# Exploring substitutions in a nanobody against a Shewanella DP-EP family protein

The target is a DP-EP family protein from Shewanella, or possibly one domain of it: MTNKKLTVDVTVSGTPTNPVFHFNPETVTVTASDSKIYYLLNREQSLGLVLAGVVFPYNDQSPGSIVSDITSFKVKDAGYQLSVKDSNKNEGDIGMCLLLTNSDGEVFKSQDPQVKNRPTS

The starting nanobody, numbered sequentially like the target: QVKLQESGGGLVQPGGSLRLSCASSVPIFNILRMGWYRQAPGKQRELVAGILNDGDTFYADSVKGRFTISRDDAKNTVFLQMNSLTTEDTAVYYCNALELRGDDPLDYWGQGTQVTVSS

Here is the predicted structure of the unmutated complex.
Amino acid sequence: MTNKKLTVDVTVSGTPTNPVFHFNPETVTVTASDSKIYYLLNREQSLGLVLAGVVFPYNDQSPGSIVSDITSFKVKDAGYQLSVKDSNKNEGDIGMCLLLTNSDGEVFKSQDPQVKNRPTS
Amino acid sequence: QVKLQESGGGLVQPGGSLRLSCASSVPIFNILRMGWYRQAPGKQRELVAGILNDGDTFYADSVKGRFTISRDDAKNTVFLQMNSLTTEDTAVYYCNALELRGDDPLDYWGQGTQVTVSS
């Protein structure tokens, strides 16, 4: 199977103490094994935040949540790119959020970017 | 290396329609995401619509149900069908292509085409 690359554009609005995160597309459906998702933060619409990582806050309690399919992530481009590797071995929805930081080291957690694993045979 | 050329802009009355085209100098099936952005005077450039190489589309809330993005891989062209236009849609519309070189995303932009909605 050929690895698939997917992109999500990320922008931030709101205020420095109450940022609002936007993902386009809002939902990512992964059908290929060993896919890579690139979260791309818009420099001009970042509200001074950068991407810093991924967190799995739900303790896998949602039906079909399969966080083990996320095998790694990398932050690049000074926090304007975060890529996530998704094995897509299991059908389900990934329970995850992105982490962002400001220049003062404060950490912000996004809403779930809605990654859905739908493996094909 | 990707060159984008927009066309189809112009003057139209409120309630009217326009279809924008964006021709790519390279095969668009290799482009991860094609998109349309717009910028009105005094405003930031904003997303209008995007289409991924797998056919998934997405739209800004302000244009959902009125605008449709589509692609013709044989002609290396992306289209934006704009219906039910209002004066709030007046802007320069830019075509955008996102390519990956290895893991490095590269954005390419067209020069823009003016859309003016005026009675």

All structures and changes in binding described here come from computation, not from measurement.

## Variant 1

What happens when the binder takes R33N in CDR1 and D103L in CDR3?

Result: The variant is predicted to bind far more weakly than the starting design, which remains the running best. Binder Arg33 forms a salt bridge with target Asp9, while binder Asp103 pairs with target Lys36 and hydrogen-bonds to target Tyr38. With both charges removed, no reliable pose emerges, and this variant cannot separate the effects of the two substitutions.

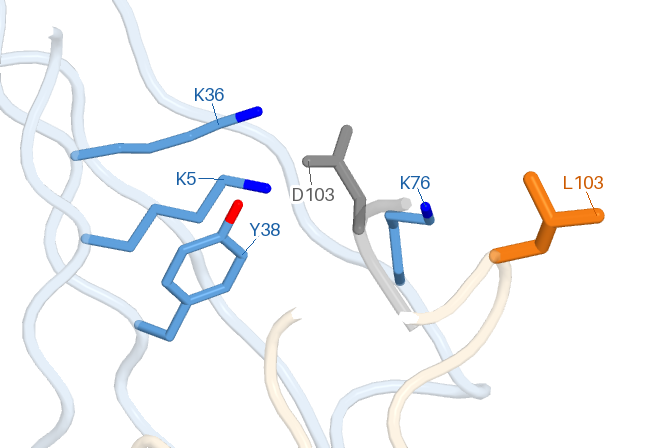
D103L laid onto the earlier design's pose, with the old side chain in gray, the new one in orange and target Lys5, Lys36, Tyr38 and Lys76 in blue. These views use one predicted model apiece and draw its polar contacts as dashes; the text counts only contacts that most of the models share.

## Variant 2

How does the binder fare with F58Q in CDR2 and P105V in CDR3?

Result: Predicted affinity increases, and both substitutions are carried forward in a new running best. Binder Phe58 lies against target Asn24 and Pro25, whereas Gln58 hydrogen-bonds to target Thr7, Asp9 and the backbone of Asn24. An amide that both donates and accepts hydrogen bonds plausibly suits this polar patch.

Binder Pro105 rests on target Leu40 and Gln81. Val105 sits against target Tyr38 and Gln81 and adds a backbone hydrogen bond to the latter, perhaps because valine has the backbone NH that proline lacks.

Elsewhere, binder Arg33 gains a hydrogen bond to target Thr7, and binder Gln44 reaches target Glu44 and Gln45. Binder Leu47 loses its packing with target Asn24, as does binder Leu98 with target Thr7 and Leu40. Neither substitution can be credited alone.

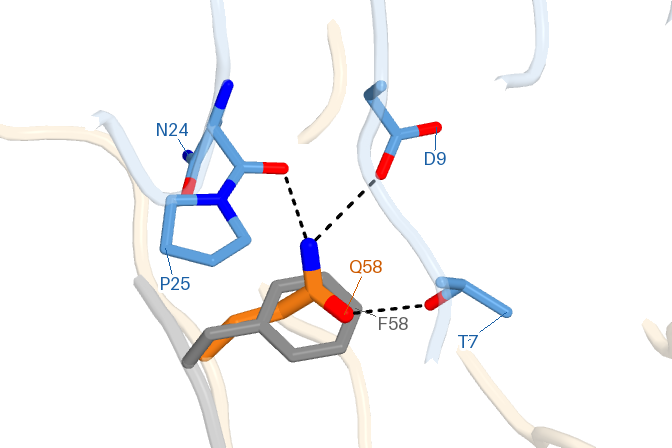
F58Q with target Thr7, Asp9, Asn24 and Pro25, the old binder laid onto the new pose.

## Variant 3

What does L32A do in the binder's CDR1?

Result: Computed binding goes down sharply from the running best. Binder Leu32 leans on Thr7 in a target strand, and the alanine variant cannot be placed with confidence. A lone methyl group is probably too short to supply that packing.

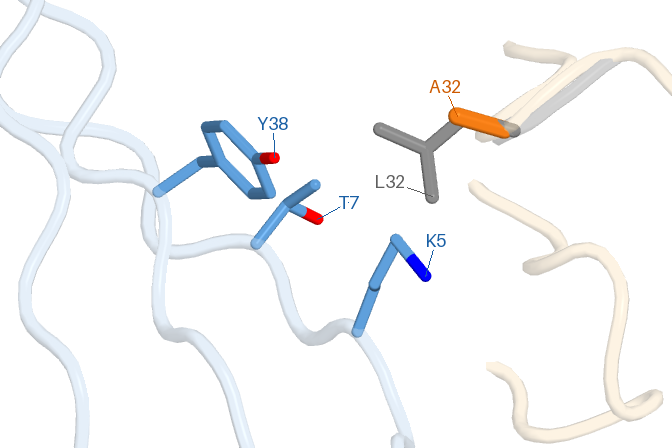
L32A laid onto the earlier design's pose, beside target Lys5, Thr7 and Tyr38.

## Variant 4

What is the effect of D103A in CDR3?

Result: This substitution is predicted to weaken binding greatly. In the running best, binder Asp103 forms salt bridges with target Lys36 and Lys74 and lies against target Lys76. Ala103 only grazes that last residue, which suggests that this cluster of lysines needs a negatively charged partner.

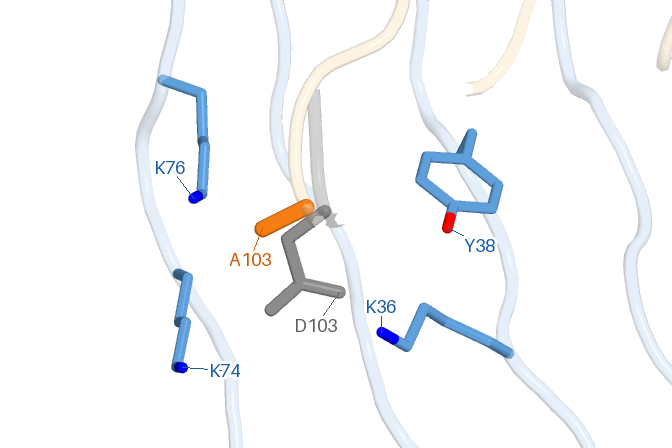
D103A with target Lys36, Tyr38, Lys74 and Lys76.

## Variant 5

What follows from pairing L32T in CDR1 with D103S in CDR3?

Result: The pair scores far below the running best and yields no trustworthy pose. Threonine offers less nonpolar surface to target Thr7 than leucine does. Serine can hydrogen-bond but cannot replace the salt bridges to target Lys36 and Lys74. Either change, or both, could be responsible.

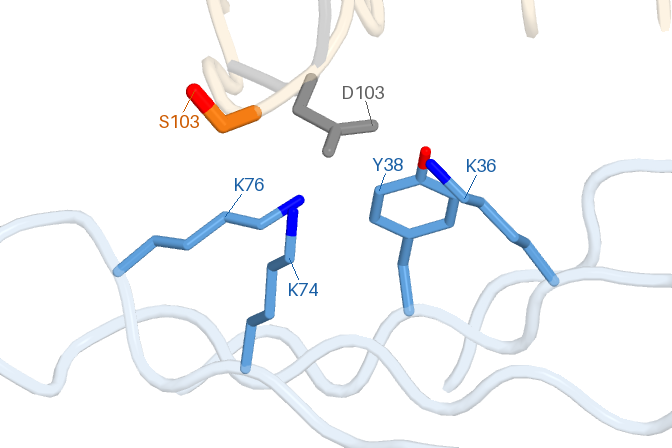
D103S beside target Lys36, Tyr38, Lys74 and Lys76.

## Variant 6

How does the binder respond to R33Q in CDR1?

Result: Predicted affinity decreases steeply. Binder Arg33 hydrogen-bonds to target Thr7 and forms a salt bridge with target Asp9, while the variant has no dependable pose. Glutamine is polar but shorter and neutral, so arginine's charge, reach or both appear to matter.

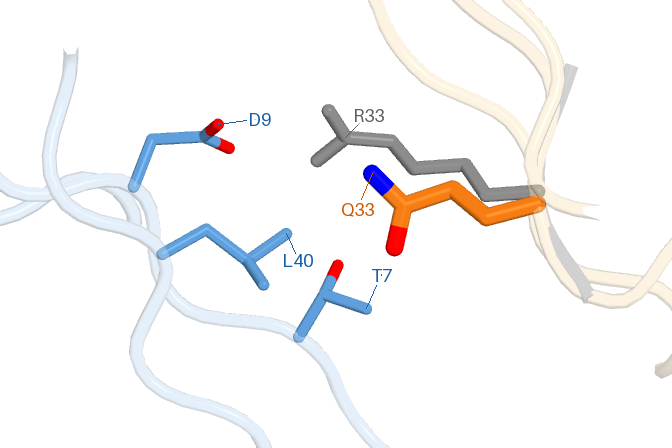
R33Q laid onto the earlier design's pose, with target Thr7, Asp9 and Leu40.

## Variant 7

What does R33N do on its own?

Result: The binder is predicted to bind much more weakly, and its placement is uncertain. Asparagine is shorter than glutamine and equally unable to form a salt bridge with target Asp9. This half of variant 1 is thus enough for a large predicted loss in the running best.

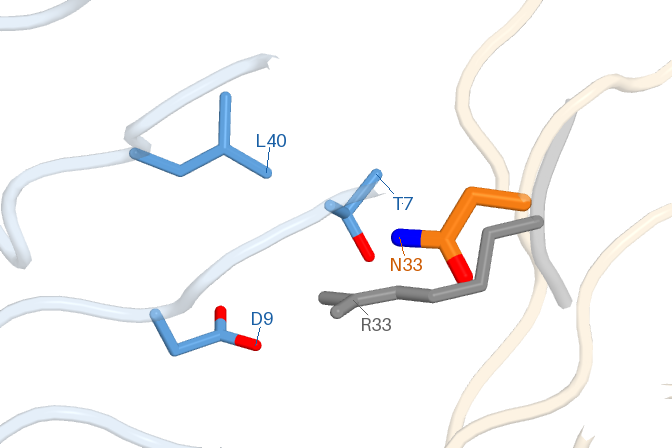
R33N near target Thr7, Asp9 and Leu40, laid onto the earlier design's pose.

## Variant 8

What comes of L32I in CDR1 together with D104T in CDR3?

Result: Computed binding goes down, and neither substitution is kept. Binder Ile32 preserves the contact with target Thr7 and adds one with target Lys5. Binder Thr104, however, gives up aspartate's salt bridge to target Lys76 and only brushes that residue and target Gln81.

Binder Val105 gains packing with target Leu40, but the framework loses hydrogen bonds from binder Gln44 to target Glu44 and from binder Arg45 to target Asn42 and Glu44. The lost polar contacts may outweigh the added packing, though neither substitution is isolated.

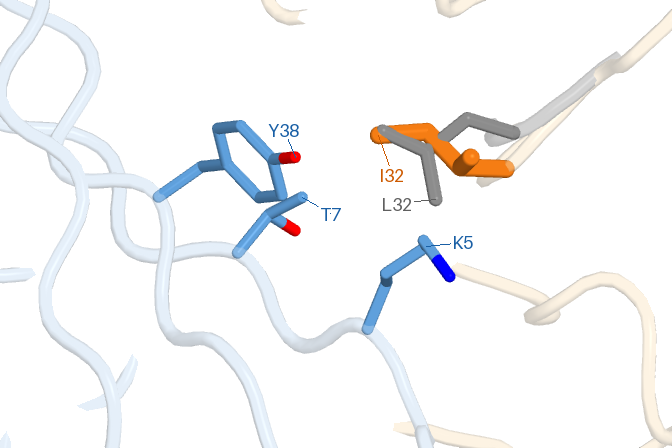
L32I with target Lys5, Thr7 and Tyr38.

## Variant 9

How does L98I in CDR3 compare with the running best?

Result: It scores far below. Binder Leu98 makes only glancing contact with target Thr7 and Leu40, and Ile98 keeps just a faint touch on the latter. So small a change in contacts does not explain the outcome. Isoleucine branches closer to the backbone and might disturb the shape of the loop.

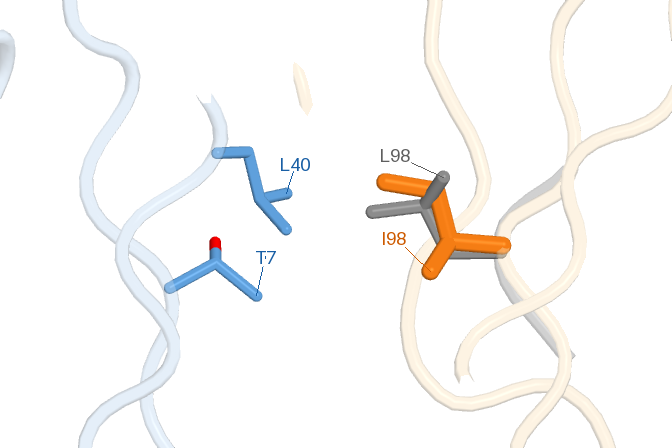
L98I beside target Thr7 and Leu40.

## Variant 10

What if CDR3 carries both L98V and D103S?

Result: Together they are predicted to weaken binding severely, and no convincing complex emerges. Valine at binder position 98 branches near the backbone as isoleucine does, and serine at 103 removes the charge facing target Lys36 and Lys74. Both positions are sensitive to other single substitutions, so either could contribute.

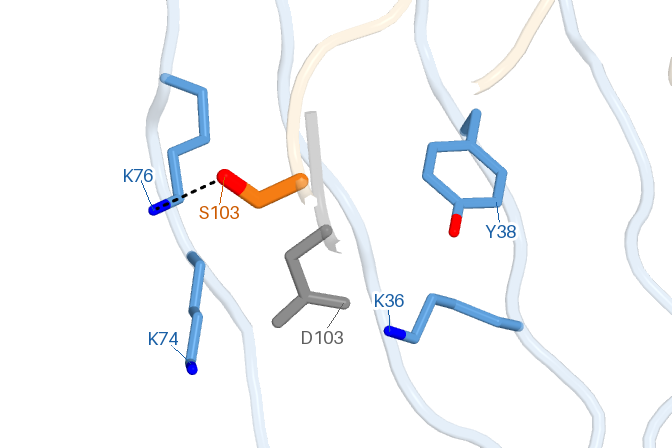
D103S shown with target Lys36, Tyr38, Lys74 and Lys76.

## Variant 11

What does a large aromatic side chain do in CDR3, with L98W?

Result: Predicted affinity decreases, though less than with isoleucine. Binder Trp98 settles against target Leu40, which leucine only skims. Binder Asp103 also gains a backbone hydrogen bond to target Tyr38, and binder Asp104 gains packing with target Lys76. These added contacts do not account for the decline, and leucine stays.

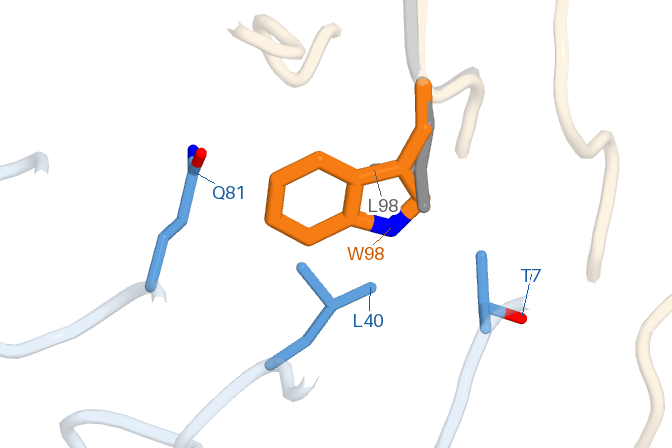
L98W with target Thr7, Leu40 and Gln81.

## Variant 12

Which way does L100Q in CDR3 move the prediction?

Result: Computed binding goes down by a wide margin. Binder Leu100 nestles against target Lys5 and Tyr38. Gln100 keeps the lysine contact but trades packing with the tyrosine for a hydrogen bond. The tyrosine ring and the lysine's carbon chain seem better served by a nonpolar partner of leucine's shape.

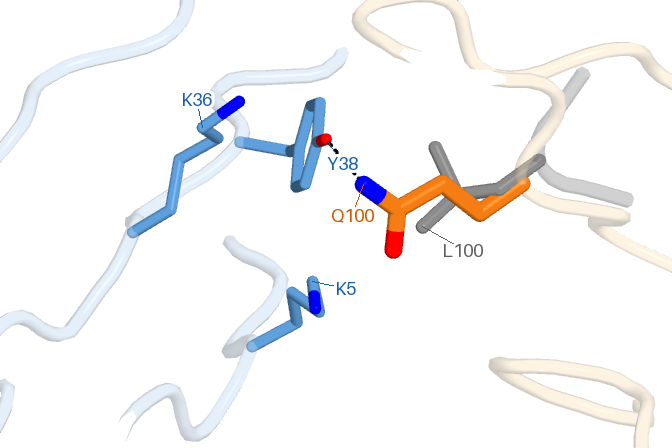
L100Q beside target Lys5, Lys36 and Tyr38.

## Variant 13

What is the effect of F29S in CDR1?

Result: The variant is predicted to bind more tightly and becomes the running best, adding F29S to F58Q and P105V. Neither Phe29 nor Ser29 of the binder touches the target consistently, so contacts do not explain the gain. An indirect effect on the conformation of CDR1 is one possibility.

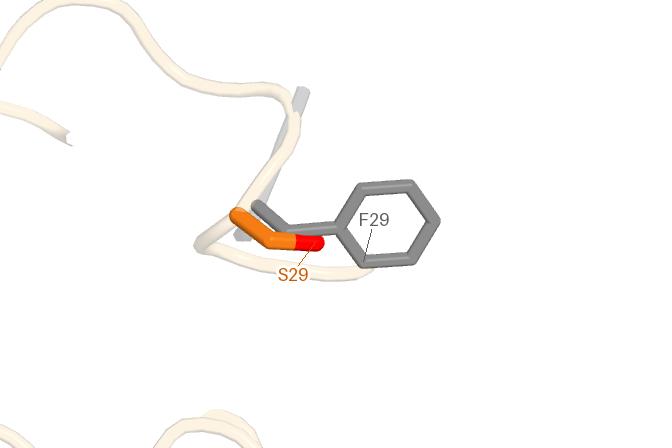
F29S, with no target residue close enough to be drawn.

## Variant 14

How does the binder fare with L100F in CDR3?

Result: It scores far below the new running best and cannot be positioned reliably. Phenylalanine is nonpolar like leucine, but its larger, rigid ring may not fit against target Lys5 and Tyr38. Taken with L100Q, this suggests that both shape and nonpolar character count here.

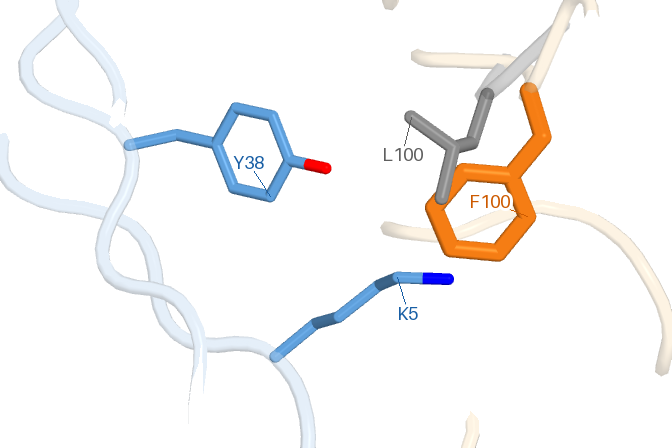
L100F with target Lys5 and Tyr38.

## Variant 15

What happens with a nonpolar side chain in CDR1, through R33L?

Result: The substitution is predicted to weaken binding greatly, leaving the pose unresolved. Leucine's side chain can neither hydrogen-bond to target Thr7 nor pair with target Asp9. Like glutamine and asparagine, it lacks arginine's length and positive charge, a likely common cause.

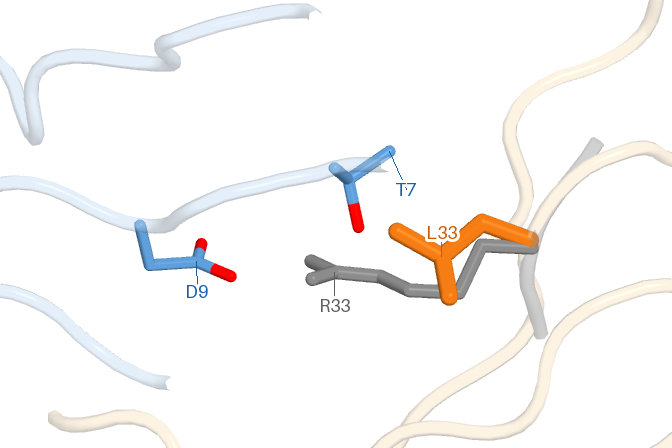
R33L laid onto the earlier design's pose, next to target Thr7 and Asp9.

## Variant 16

What does D103H do in CDR3?

Result: Predicted affinity decreases sharply. In the running best, binder Asp103 now forms salt bridges with target Lys36, Lys74 and Lys76. His103 makes only marginal contact with those lysines and target Tyr38. Histidine is mostly neutral, so, as with alanine, the missing negative charge is the probable reason.

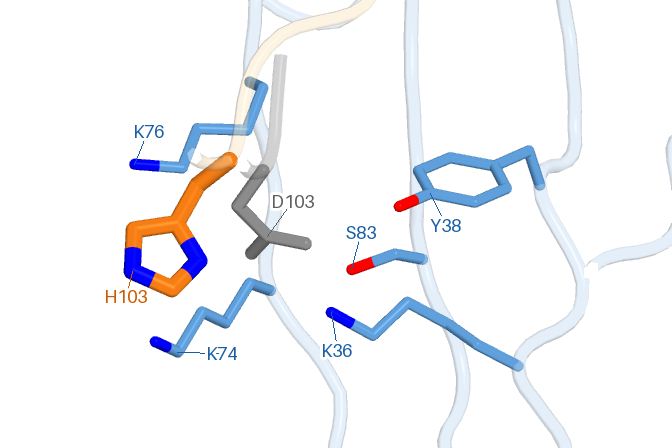
D103H with target Lys36, Tyr38, Lys74, Lys76 and Ser83.

## Variant 17

How do the neighboring CDR3 substitutions D104W and V105I fare together?

Result: Computed binding is about unchanged, and the running best stays as it is. Binder Trp104 lies against target Lys76 in place of aspartate's salt bridge. Binder Ile105 retains valine's packing with target Tyr38 and its backbone hydrogen bond to target Gln81, but not its packing with that glutamine. The tryptophan contact may offset the lost charge pair, although opposing effects of the two substitutions could also cancel.

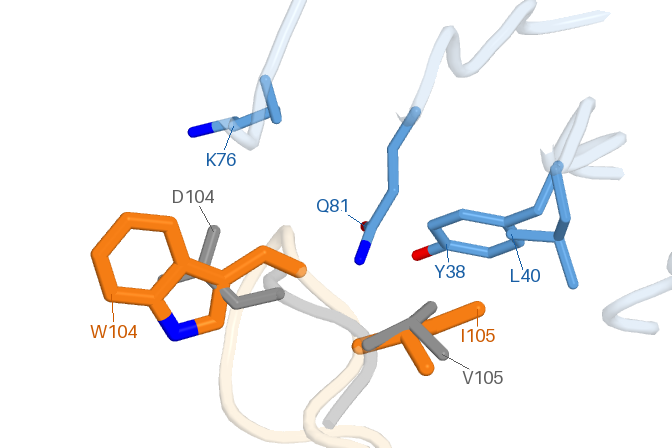
V105I and D104W with target Tyr38, Leu40, Lys76 and Gln81.

## Variant 18

What comes of combining L32T in CDR1 with D56S in CDR2?

Result: This variant is predicted to bind far more weakly. Binder Leu32 contacts target Lys5 and Thr7, while Thr32 holds only the lysine. Binder Asp56 forms a salt bridge with target Lys4, whereas Ser56 finds no lasting partner.

CDR3 also changes: binder Leu100 and Gly102 gain backbone hydrogen bonds to target Lys5 and Tyr38, respectively, while binder Val105 loses its packing with target Tyr38 and its hydrogen bond to target Gln81. The loss cannot be assigned to one substitution.

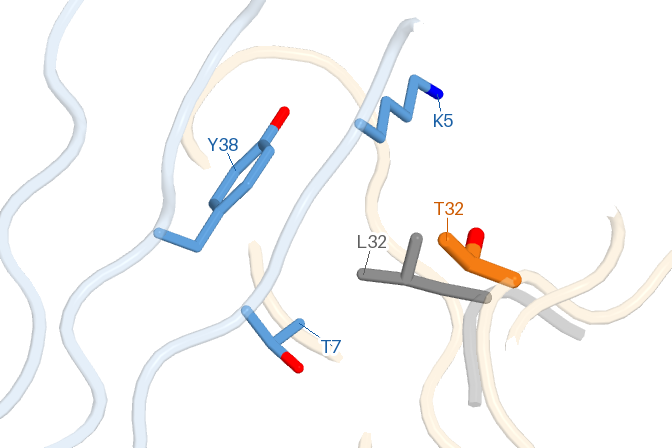
L32T beside target Lys5, Thr7 and Tyr38.

## Variant 19

What happens when D104W is paired with V105Q in CDR3?

Result: Computed binding goes down steeply. Binder Trp104 loses aspartate's salt bridge to target Lys76 and only skims target Asp77 and Gln81. Binder Gln105 rests on target Leu40, giving up valine's contacts with target Tyr38 and Gln81. In the framework, binder Leu47 gains a backbone hydrogen bond to target Asn24, but binder Gln44 loses its hold on target Glu44, and binder Arg45 its bond to target Asn42.

Only position 105 differs from variant 17. Alongside Trp104, then, the predictions strongly prefer isoleucine to glutamine, perhaps because a branched nonpolar side chain seats the loop on target Tyr38.

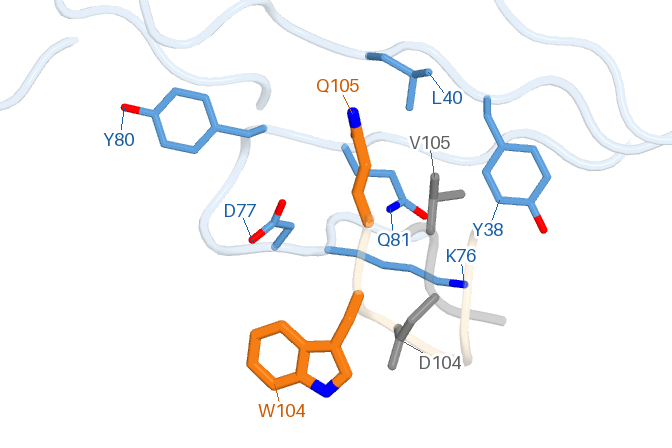
V105Q and D104W with target Tyr38, Leu40, Lys76, Asp77, Tyr80 and Gln81.

## Which design is best overall?

Variant 13, carrying F29S, F58Q and P105V, is predicted to bind far more tightly than the starting design. Its interface is modelled with moderate confidence.

Its sequence: QVKLQESGGGLVQPGGSLRLSCASSVPISNILRMGWYRQAPGKQRELVAGILNDGDTQYADSVKGRFTISRDDAKNTVFLQMNSLTTEDTAVYYCNALELRGDDVLDYWGQGTQVTVSS

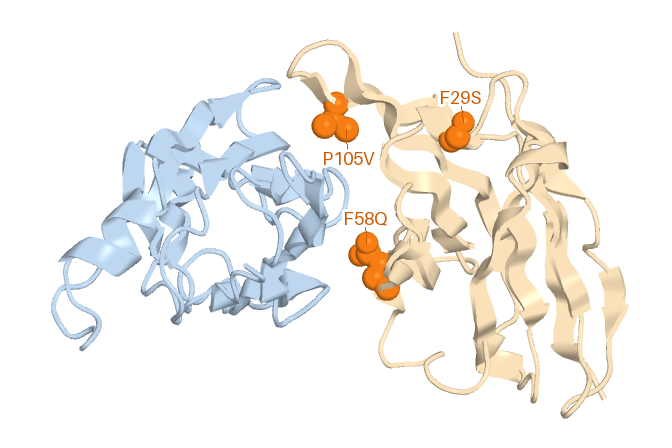
The whole final complex, with the target in pale blue, the binder in pale orange and the side chains changed by F29S, F58Q and P105V as orange spheres.

## What does this target want from a binder?

The predictions favor complementary charges, most clearly binder Arg33 opposite target Asp9 and binder Asp103 among target Lys36, Lys74 and Lys76. Binder Asp54 and Asp56 pair with target Lys4, and binder Asp104 with target Lys76, but none is tested alone, and Trp104 is tolerated alongside Ile105.

They also favor aliphatic side chains of particular shapes: binder Leu32 on target Lys5 and Thr7, binder Leu100 on target Lys5 and Tyr38, and valine or possibly isoleucine at binder position 105, by target Tyr38 and Gln81. Binder Gln58, hydrogen-bonding around target Thr7, Asp9 and Asn24, is favored jointly with Val105. Binder Leu98 and Ser29 are preferred for reasons the contacts do not reveal.

The predictions argue against removing the charge at binder position 33 or 103, trimming 32 to alanine, replacing leucine at 98 or 100, and placing glutamine at 105 next to Trp104. They also favor designs that keep the binder's framework Gln44 and Arg45 against the target loop bearing Asn42 and Glu44, although that evidence is indirect.